Target, a DUF4232 domain-containing protein from Streptomyces: MRTSRIRTTAAAAATVAATLALTLSAAGGATAATGKAADVRACDGQEMSYTVLHRFPQQQGEHLLITAKNADSKPCWVTSYPSVMLGDSVNVLPHSRKDAPGGSTRITIKPGGKVYSAVNLFSDHVNTHTSESFSLAMRNEEGGTGPAAEQTSFGSDGTPSKFTWTEADVLNWNTAKPYDF

Starting minibinder: MEKRILAYFKFKDLEVELFLENGRFHLILRIGGKKYEASAPFTEENLQIFKDSFRLLVAKYSGVSPSDIDIEEV

The predicted pose of the binder on its target:
């Protein structure tokens, strides 16, 4: 049984506030507290160049191949899997249970280097959603989420490609492309 | 079971609330006079999903870095 769907109800807005349970100005911030002196930093997405290819549309094995290239002059590391929120969803996708091992290990990406992830798409052809876009964010060492990067899915012809899903999940970052047998 | 607020963010017309109630996670997004919500059973997998969802929604709509936001441990 799926979680609840997005619905729209009456607006409620009042004050600018962070919750008392949130420490917005937590000492050191997640990125600064994790580095060693002169050490490689977590990729926060600002230095990444993303490409998204929609593979096998409407076929078995349909997925969105995410390529992240380090466009900076310095190395950075990624870990786990990216946070991905398809279309107008308000939940991120779950981690795929079919994933390759190694989700907790950092992968260092040299300048110009690439890492890959994929969004696996599944459709029951009844309760479907359709989009050509999604939000993507890297994780930091503490499991937090970096800045959001808005992505468009492209077909092999280089034009935006709509994808349809009932369920979806996300693979760990890998140095090899998934499903590239 | 009592409502337990795990995270809350409000800025201008954006409000995001994550809470646990009656064995379920609830995530409410209010923006531009509209309300969106999701709910799921209390599991470790759903805890990670809902925490990440809260952070990404805040980052997406407010521009505040989600790494600056802590979420209460359940």
């Amino acid at each position: 049984m799926r979680t609840s769907r997005i619905r729209t109800t009456a607006a409620a807005a009042a004050t600018v506030a962070a919750t008392l349970a949130l420490t917005l100005s937590a000492a050191g911030g997640a990125t600064a507290a994790t580095g060693k002196a002169a050490d490689v930093r977590a990729c926060d997405g600002q230095e990444m160049s993303y490409t998204v290819l929609h593979r096998f549309p409407q076929q078995q094995g349909e997925h969105l191949l995410i390529t992240a290239k380090n466009a900076d002059s310095k190395p950075c590391w990624v870990t786990s899997y990216p946070s991905v929120m398809l279309g107008d969803s308000v939940n991120v996708l779950p981690h795929s249970r079919k994933d390759a091992p190694g989700g907790s290990t950092r992968i260092t990406i040299k300048p110009g280097g690439k890492v890959y992830s994929a969004v696996n798409l599944f459709s029951d052809h009844v309760n479907t959603h359709t989009s050509e876009s999604f939000s993507l964010a890297m994780r930091n060492e503490e499991g937090g989420t970096g800045p959001a990067a808005e992505q468009t899915s492209f077909g092999s012809d280089g034009t935006p490609s709509k994808f349809t899903w009932t369920e979806a999940d996300v693979l760990n970052w890998n140095t090899a492309k998934p499903y590239d047998f | 079971m009592e409502k337990r607020i795990l995270a809350y963010f409000k800025f201008k017309d954006l409000e995001v609330e994550l809470f646990l109630e009656n064995g379920r996670f609830h995530l409410i997004l209010r923006i531009g006079g509209k309300k969106y919500e999701a709910s799921a059973p209390f599991t470790e997998e759903n805890l990670q999903i809902f925490k990440d969802s809260f952070r990404l929604l805040v980052a997406k709509y407010s521009g505040v870095s989600p790494s600056d936001i802590d979420i209460e441990e359940v």

Every structure and effect described here is a computed prediction, and none comes from measurement.

## Step 1: Position 49

Is the I49E variant predicted to be a poorer binder than the starting design? Yes, a much poorer one. Ile49, on the binder's helix, rests against target Asn91, Val92 and Pro94, whereas glutamate keeps only Pro94. The binder shifts, and its Phe50 contact and Ser53 hydrogen bond with Asn91 disappear. In this design, isoleucine's nonpolar bulk seems to help seat the helix.

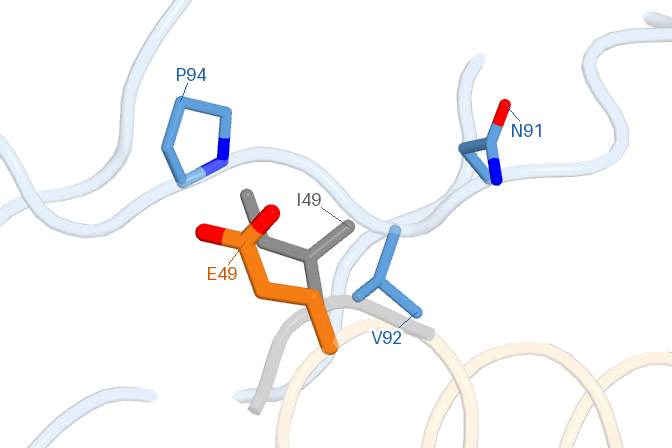
I49E, with the old side chain gray, the new one orange, and target Asn91, Val92 and Pro94 blue. In every panel, a dashed line is a polar contact in that particular model; the text goes by what most predictions agree on, which may be fewer bonds.

## Step 2: Positions 45 and 56

Would E45K+L56K be a gain or a loss for predicted binding? A large loss. Binder Glu45 forms a salt bridge with target Arg97, and binder Leu56 nestles among target Ser83, Met85, Val92 and Ala148. The variant cannot be placed reliably. Charge repulsion at 45 or a buried charge at 56 could be responsible.

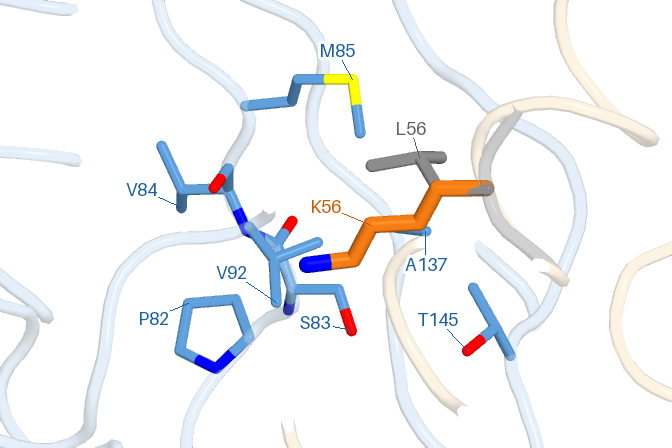
L56K overlaid on the earlier pose, near target Ser83, Met85 and Val92.

## Step 3: Positions 49, 53 and 57

Does I49Y+S53V+L57V improve modelled binding? No, it makes it far worse, leaving no dependable pose. Binder Ser53 hydrogen-bonds to target Asn91 and the Val92 backbone, which valine's side chain cannot do. Enlarging binder Ile49 and shortening Leu57, which lies against target Met85 and Val90, may also spoil the helix's fit.

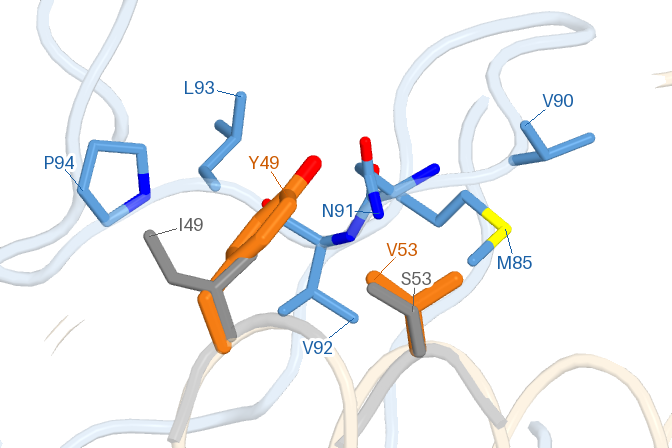
I49Y+S53V overlaid on the earlier pose, near target Asn91, Val92 and Pro94.

## Step 4: Positions 30, 38 and 53

How would R30Y+A38T+S53L change the interaction? It is predicted to weaken it greatly. On the binder's strands, Arg30 has no lasting target contact, and Ala38 only grazes target Val90 and Asn91. With no trustworthy pose for the variant, removal of the Ser53 hydroxyl is a plausible but unproven cause.

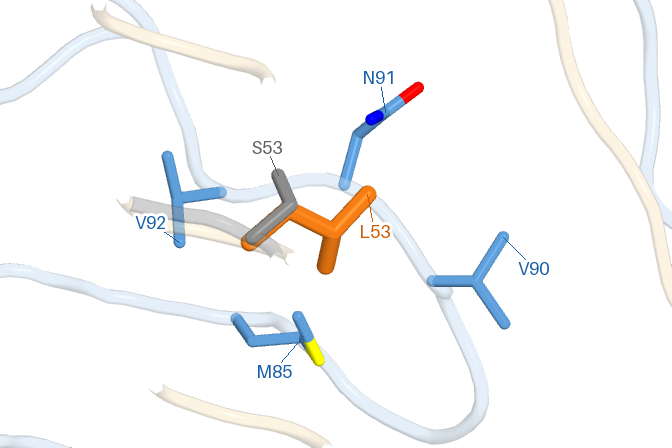
S53L overlaid on the earlier pose, near target Val90, Asn91 and Val92.

## Step 5: Positions 48 and 60

Would Q48M+K60A be expected to bind any differently from the working design, still the starting sequence? Yes, much more weakly. Binder Lys60 hydrogen-bonds to target Ser135 and leans on Glu150; alanine does neither, and the pose moves. Position 48 only brushes the target before and after, so the missing lysine is the likelier cause.

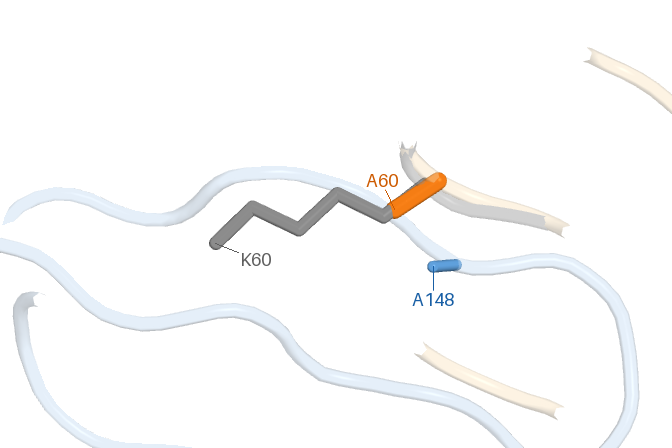
K60A near target Ala148, with the old binder overlaid on the new pose.

## Step 6: Positions 53 and 66

Does S53I+P66Y leave predicted binding intact? No, it impairs it severely, and no clear pose emerges. Binder Ser53 again loses its hydroxyl, while loop residue Pro66, which sits against target Thr145 and Gly146, gives way to a bulky aromatic. Either could disturb the fit.

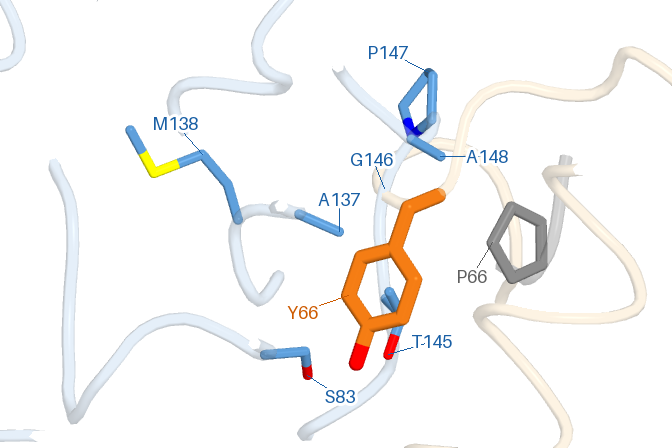
P66Y overlaid on the earlier pose, near target Thr145, Gly146 and Pro147.

## Step 7: Position 69

Is the I69V variant a poorer binder than the working design? No, it is predicted to be a better one. Neither side chain at this binder loop position touches the target consistently. The pose shifts, but direct contacts do not explain the gain. I69V is carried forward.

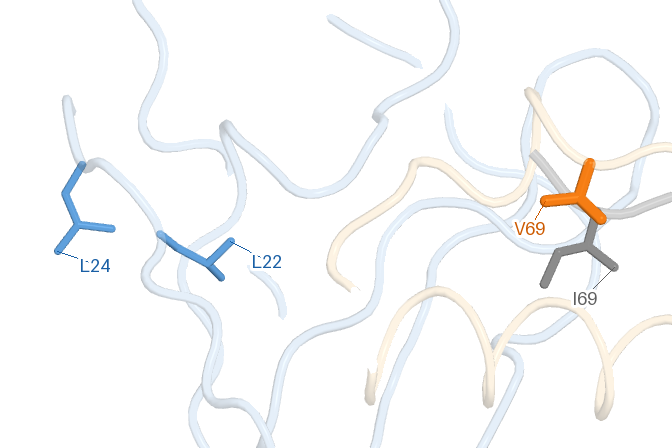
I69V, shown with target Leu22 and Leu24.

## Step 8: Positions 56 and 59

Would L56Y+A59W be a gain or a loss for computed binding? A large loss. Binder Tyr56 keeps most of leucine's neighbours, dropping target Ser83 but adding hydrogen bonds to Ser135. Binder Trp59 covers target Pro147 and Ala148, where alanine merely skimmed Ala148. However, the binder moves and its Pro66 leaves target Gly146. Two large rings may crowd the helix despite the added contacts.

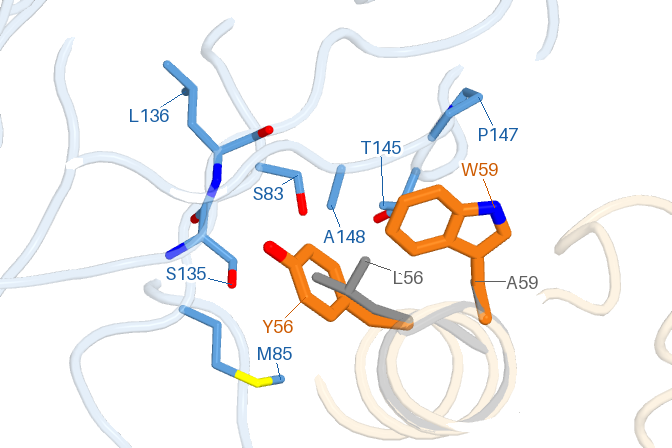
L56Y+A59W near target Ser135, Pro147 and Ala148, with the old binder overlaid on the new pose.

## Step 9: Positions 24, 34 and 61

Does R24F+K34I+Y61E improve predicted binding? No, it makes it far worse, and the variant's placement is uncertain. Binder Arg24 and Lys34 on the strands and Tyr61 on the helix have no persistent target partners, so the contacts offer no explanation.

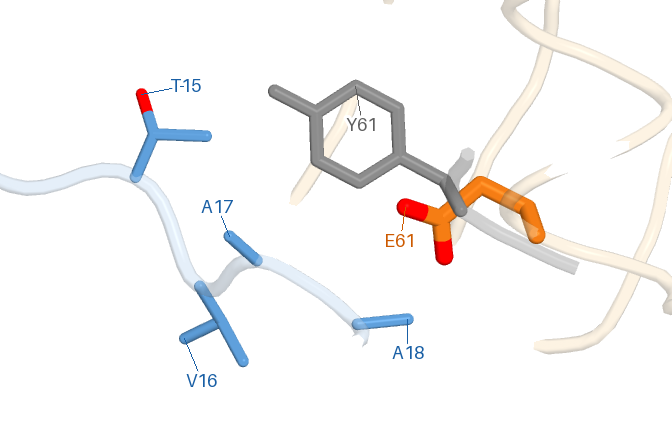
Y61E overlaid on the earlier pose, with target Thr15 through Ala18.

## Step 10: Positions 36 and 39

How would Y36K+S39D change the interaction? It is predicted to strengthen it. On a binder strand, Lys36 retains tyrosine's contact with target Val90 and adds a salt bridge to Asp88 and a hydrogen bond to its backbone as the pose adjusts. Lysine's nonpolar stem and charged tip seem well matched to this pair. Position 39 makes no steady contact either way, though it may contribute. Both mutations join the working design.

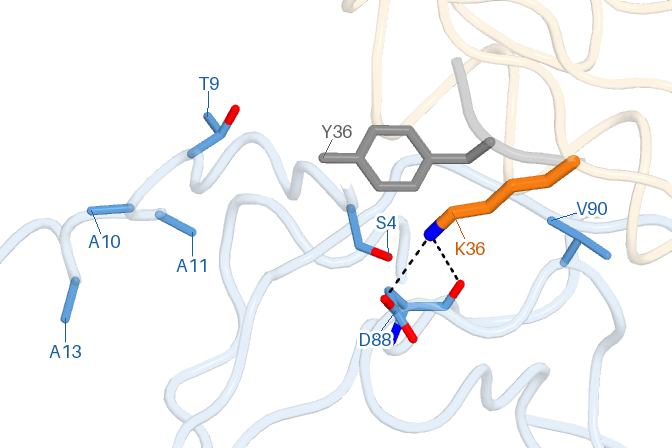
Y36K, with target residues including Asp88 and Val90.

## Step 11: Positions 52 and 53

Would D52H+S53I be expected to bind any differently from the working design? Yes, far more weakly, with no reliable pose. Binder Asp52 touches target Val92, pairs with Arg139 and hydrogen-bonds to Thr145. Removing its negative charge along with the neighbouring serine's hydroxyl probably strips the helix of key polar anchors.

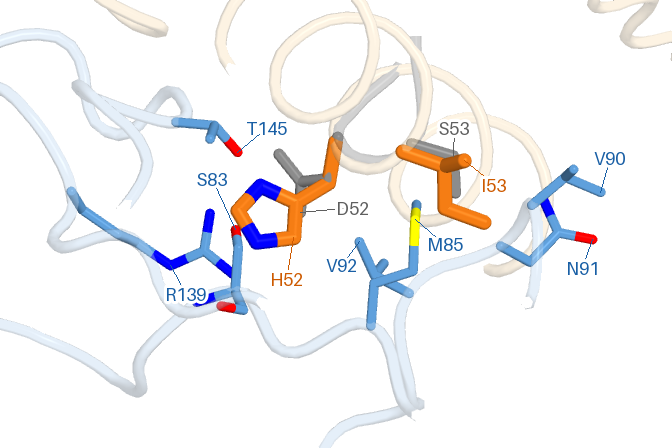
D52H+S53I overlaid on the earlier pose, near target Asn91, Arg139 and Thr145.

## Step 12: Positions 56 and 57

Does L56N+L57P leave modelled binding intact? No, it impairs it badly, and no convincing complex results. Both binder leucines cover target Met85, with Val92 and Val90 alongside. Polar asparagine likely suits that greasy patch poorly, and proline may break the helix.

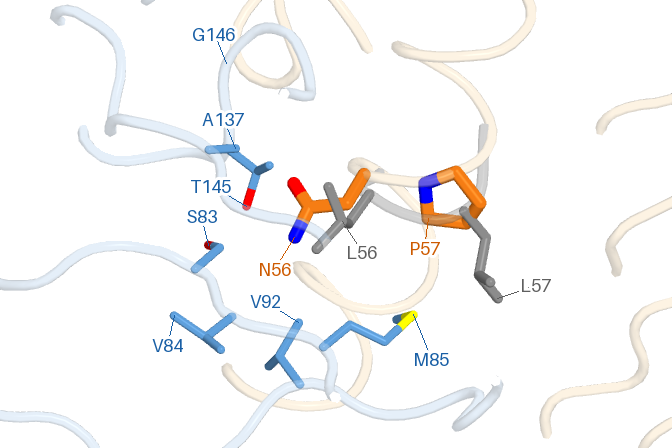
L56N+L57P overlaid on the earlier pose, near target Met85 and Val92.

## Step 13: Positions 49 and 56

Is the I49E+L56V variant predicted to be a poorer binder than the working design? Yes, much poorer. Binder Glu49 holds only target Pro94, and Val56 reaches only target Met85 and Val92. The binder shifts: its Glu45 loses the salt bridge to Arg97, and its Ser53 and Lys60 lose hydrogen bonds to Asn91 and Ser135. Reduced packing appears to unseat the helix here.

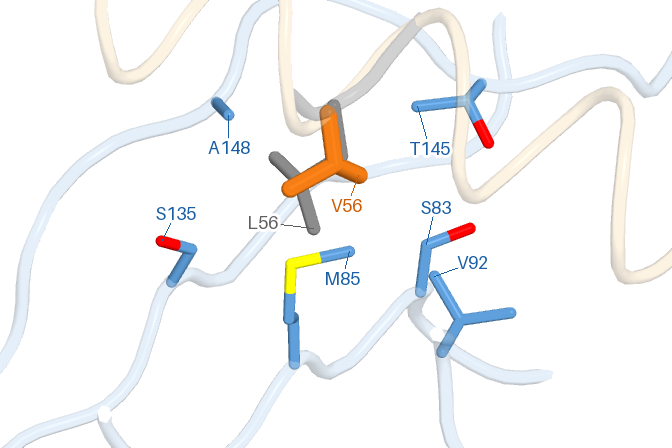
L56V near target Met85 and Val92, with the old binder overlaid on the new pose.

## Step 14: Positions 38, 59 and 67

Would A38S+A59F+S67L be a gain or a loss for predicted binding? A gain. Where both alanines scarcely reached the target, binder Ser38 hydrogen-bonds to target Asn91, and binder Phe59 lies on target Pro147 and Ala148. Position 67 still only grazes target Asn140. The new hydrogen bond and ring packing plausibly outweigh contacts lost as the pose shifts, including the salt bridge to target Arg97. No mutation can be credited alone, and all three are kept.

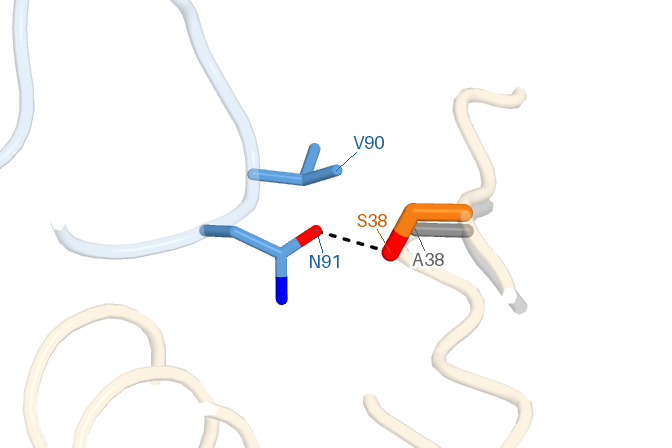
A38S beside target Val90 and Asn91.

## Step 15: Position 52

Does D52L improve computed binding? No, it makes it worse. Leucine fits against target Val92, Gly144 and Thr145 but forfeits aspartate's salt bridge to Arg139 and hydrogen bonds to Thr145. Binder Leu56 also loses much of its packing, although Glu45 regains target Arg97. This spot appears to prefer polar pairing to nonpolar bulk, and Asp52 stays.

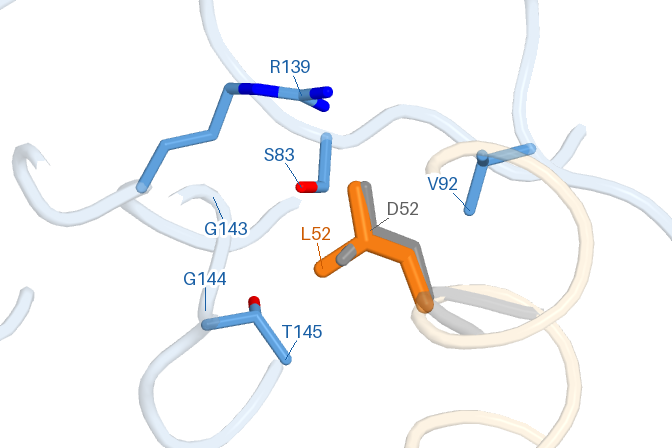
D52L near target Val92, Arg139 and Thr145, with the old binder overlaid on the new pose.

## Step 16: Positions 49 and 56

How would I49E+L56V change the interaction in the current working design? It is predicted to leave it about the same. Binder Glu49 now keeps isoleucine's contacts with target Val92 and Pro94, while Val56 retains only target Met85. Binder Ser53 and Lys60 again lose hydrogen bonds, but Glu45, Arg55 and Leu67 pick up target Arg97, Thr145 and Gly146, respectively. The mutations from step 14 apparently cushion a pair that was costly in step 13. The pair is not adopted.

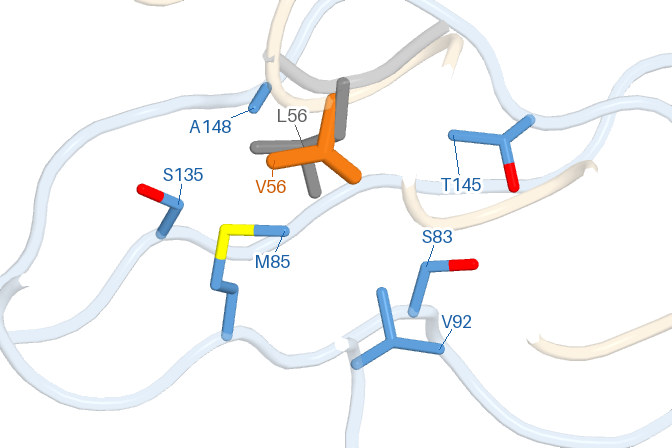
L56V, shown with target Met85, Ser135, Thr145 and Ala148.

## What this target wants

The best design comes from step 14, carries Y36K+A38S+S39D+A59F+S67L+I69V, and is predicted to bind far better than the start.

Its sequence: MEKRILAYFKFKDLEVELFLENGRFHLILRIGGKKKESDAPFTEENLQIFKDSFRLLVFKYSGVSPLDVDIEEV

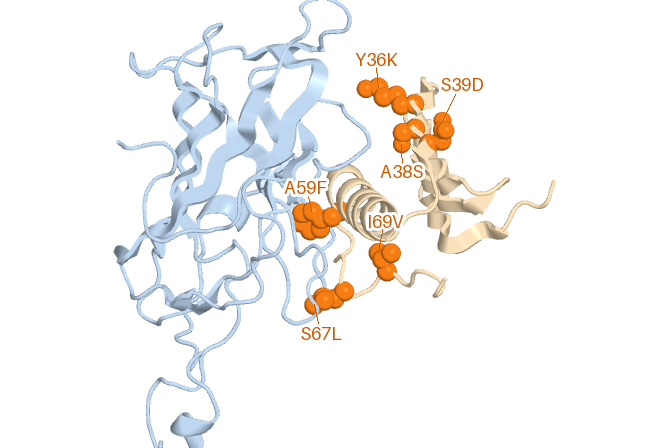
The final complex, with the target pale blue, the binder pale orange and the changed side chains as orange spheres.

The predictions favor a binder helix that lays nonpolar side chains, Ile49, Leu56 and Leu57, over target Met85, Val90, Val92 and Pro94. Between them they favor aspartate at 52 for target Arg139 and Thr145, and a small hydroxyl at 53 for target Asn91 and the Val92 backbone. Further along, binder Lys60 reaches target Ser135, while binder Phe59 and Pro66 cover the target loop from Thr145 to Ala148. On the binder's strands, the favored design offers Leu29 to target Val90, Lys36 to Asp88 and Ser38 to Asn91.

The predictions argue against losing the charge at 52. They also disfavor nonpolar replacements at 53, lysine, asparagine or tyrosine at 56, proline at 57 and alanine at 60, although these appear only alongside other mutations. Tolerance at 49 and 56 depends on the rest of the binder, so a mutation is best judged in the design that will carry it.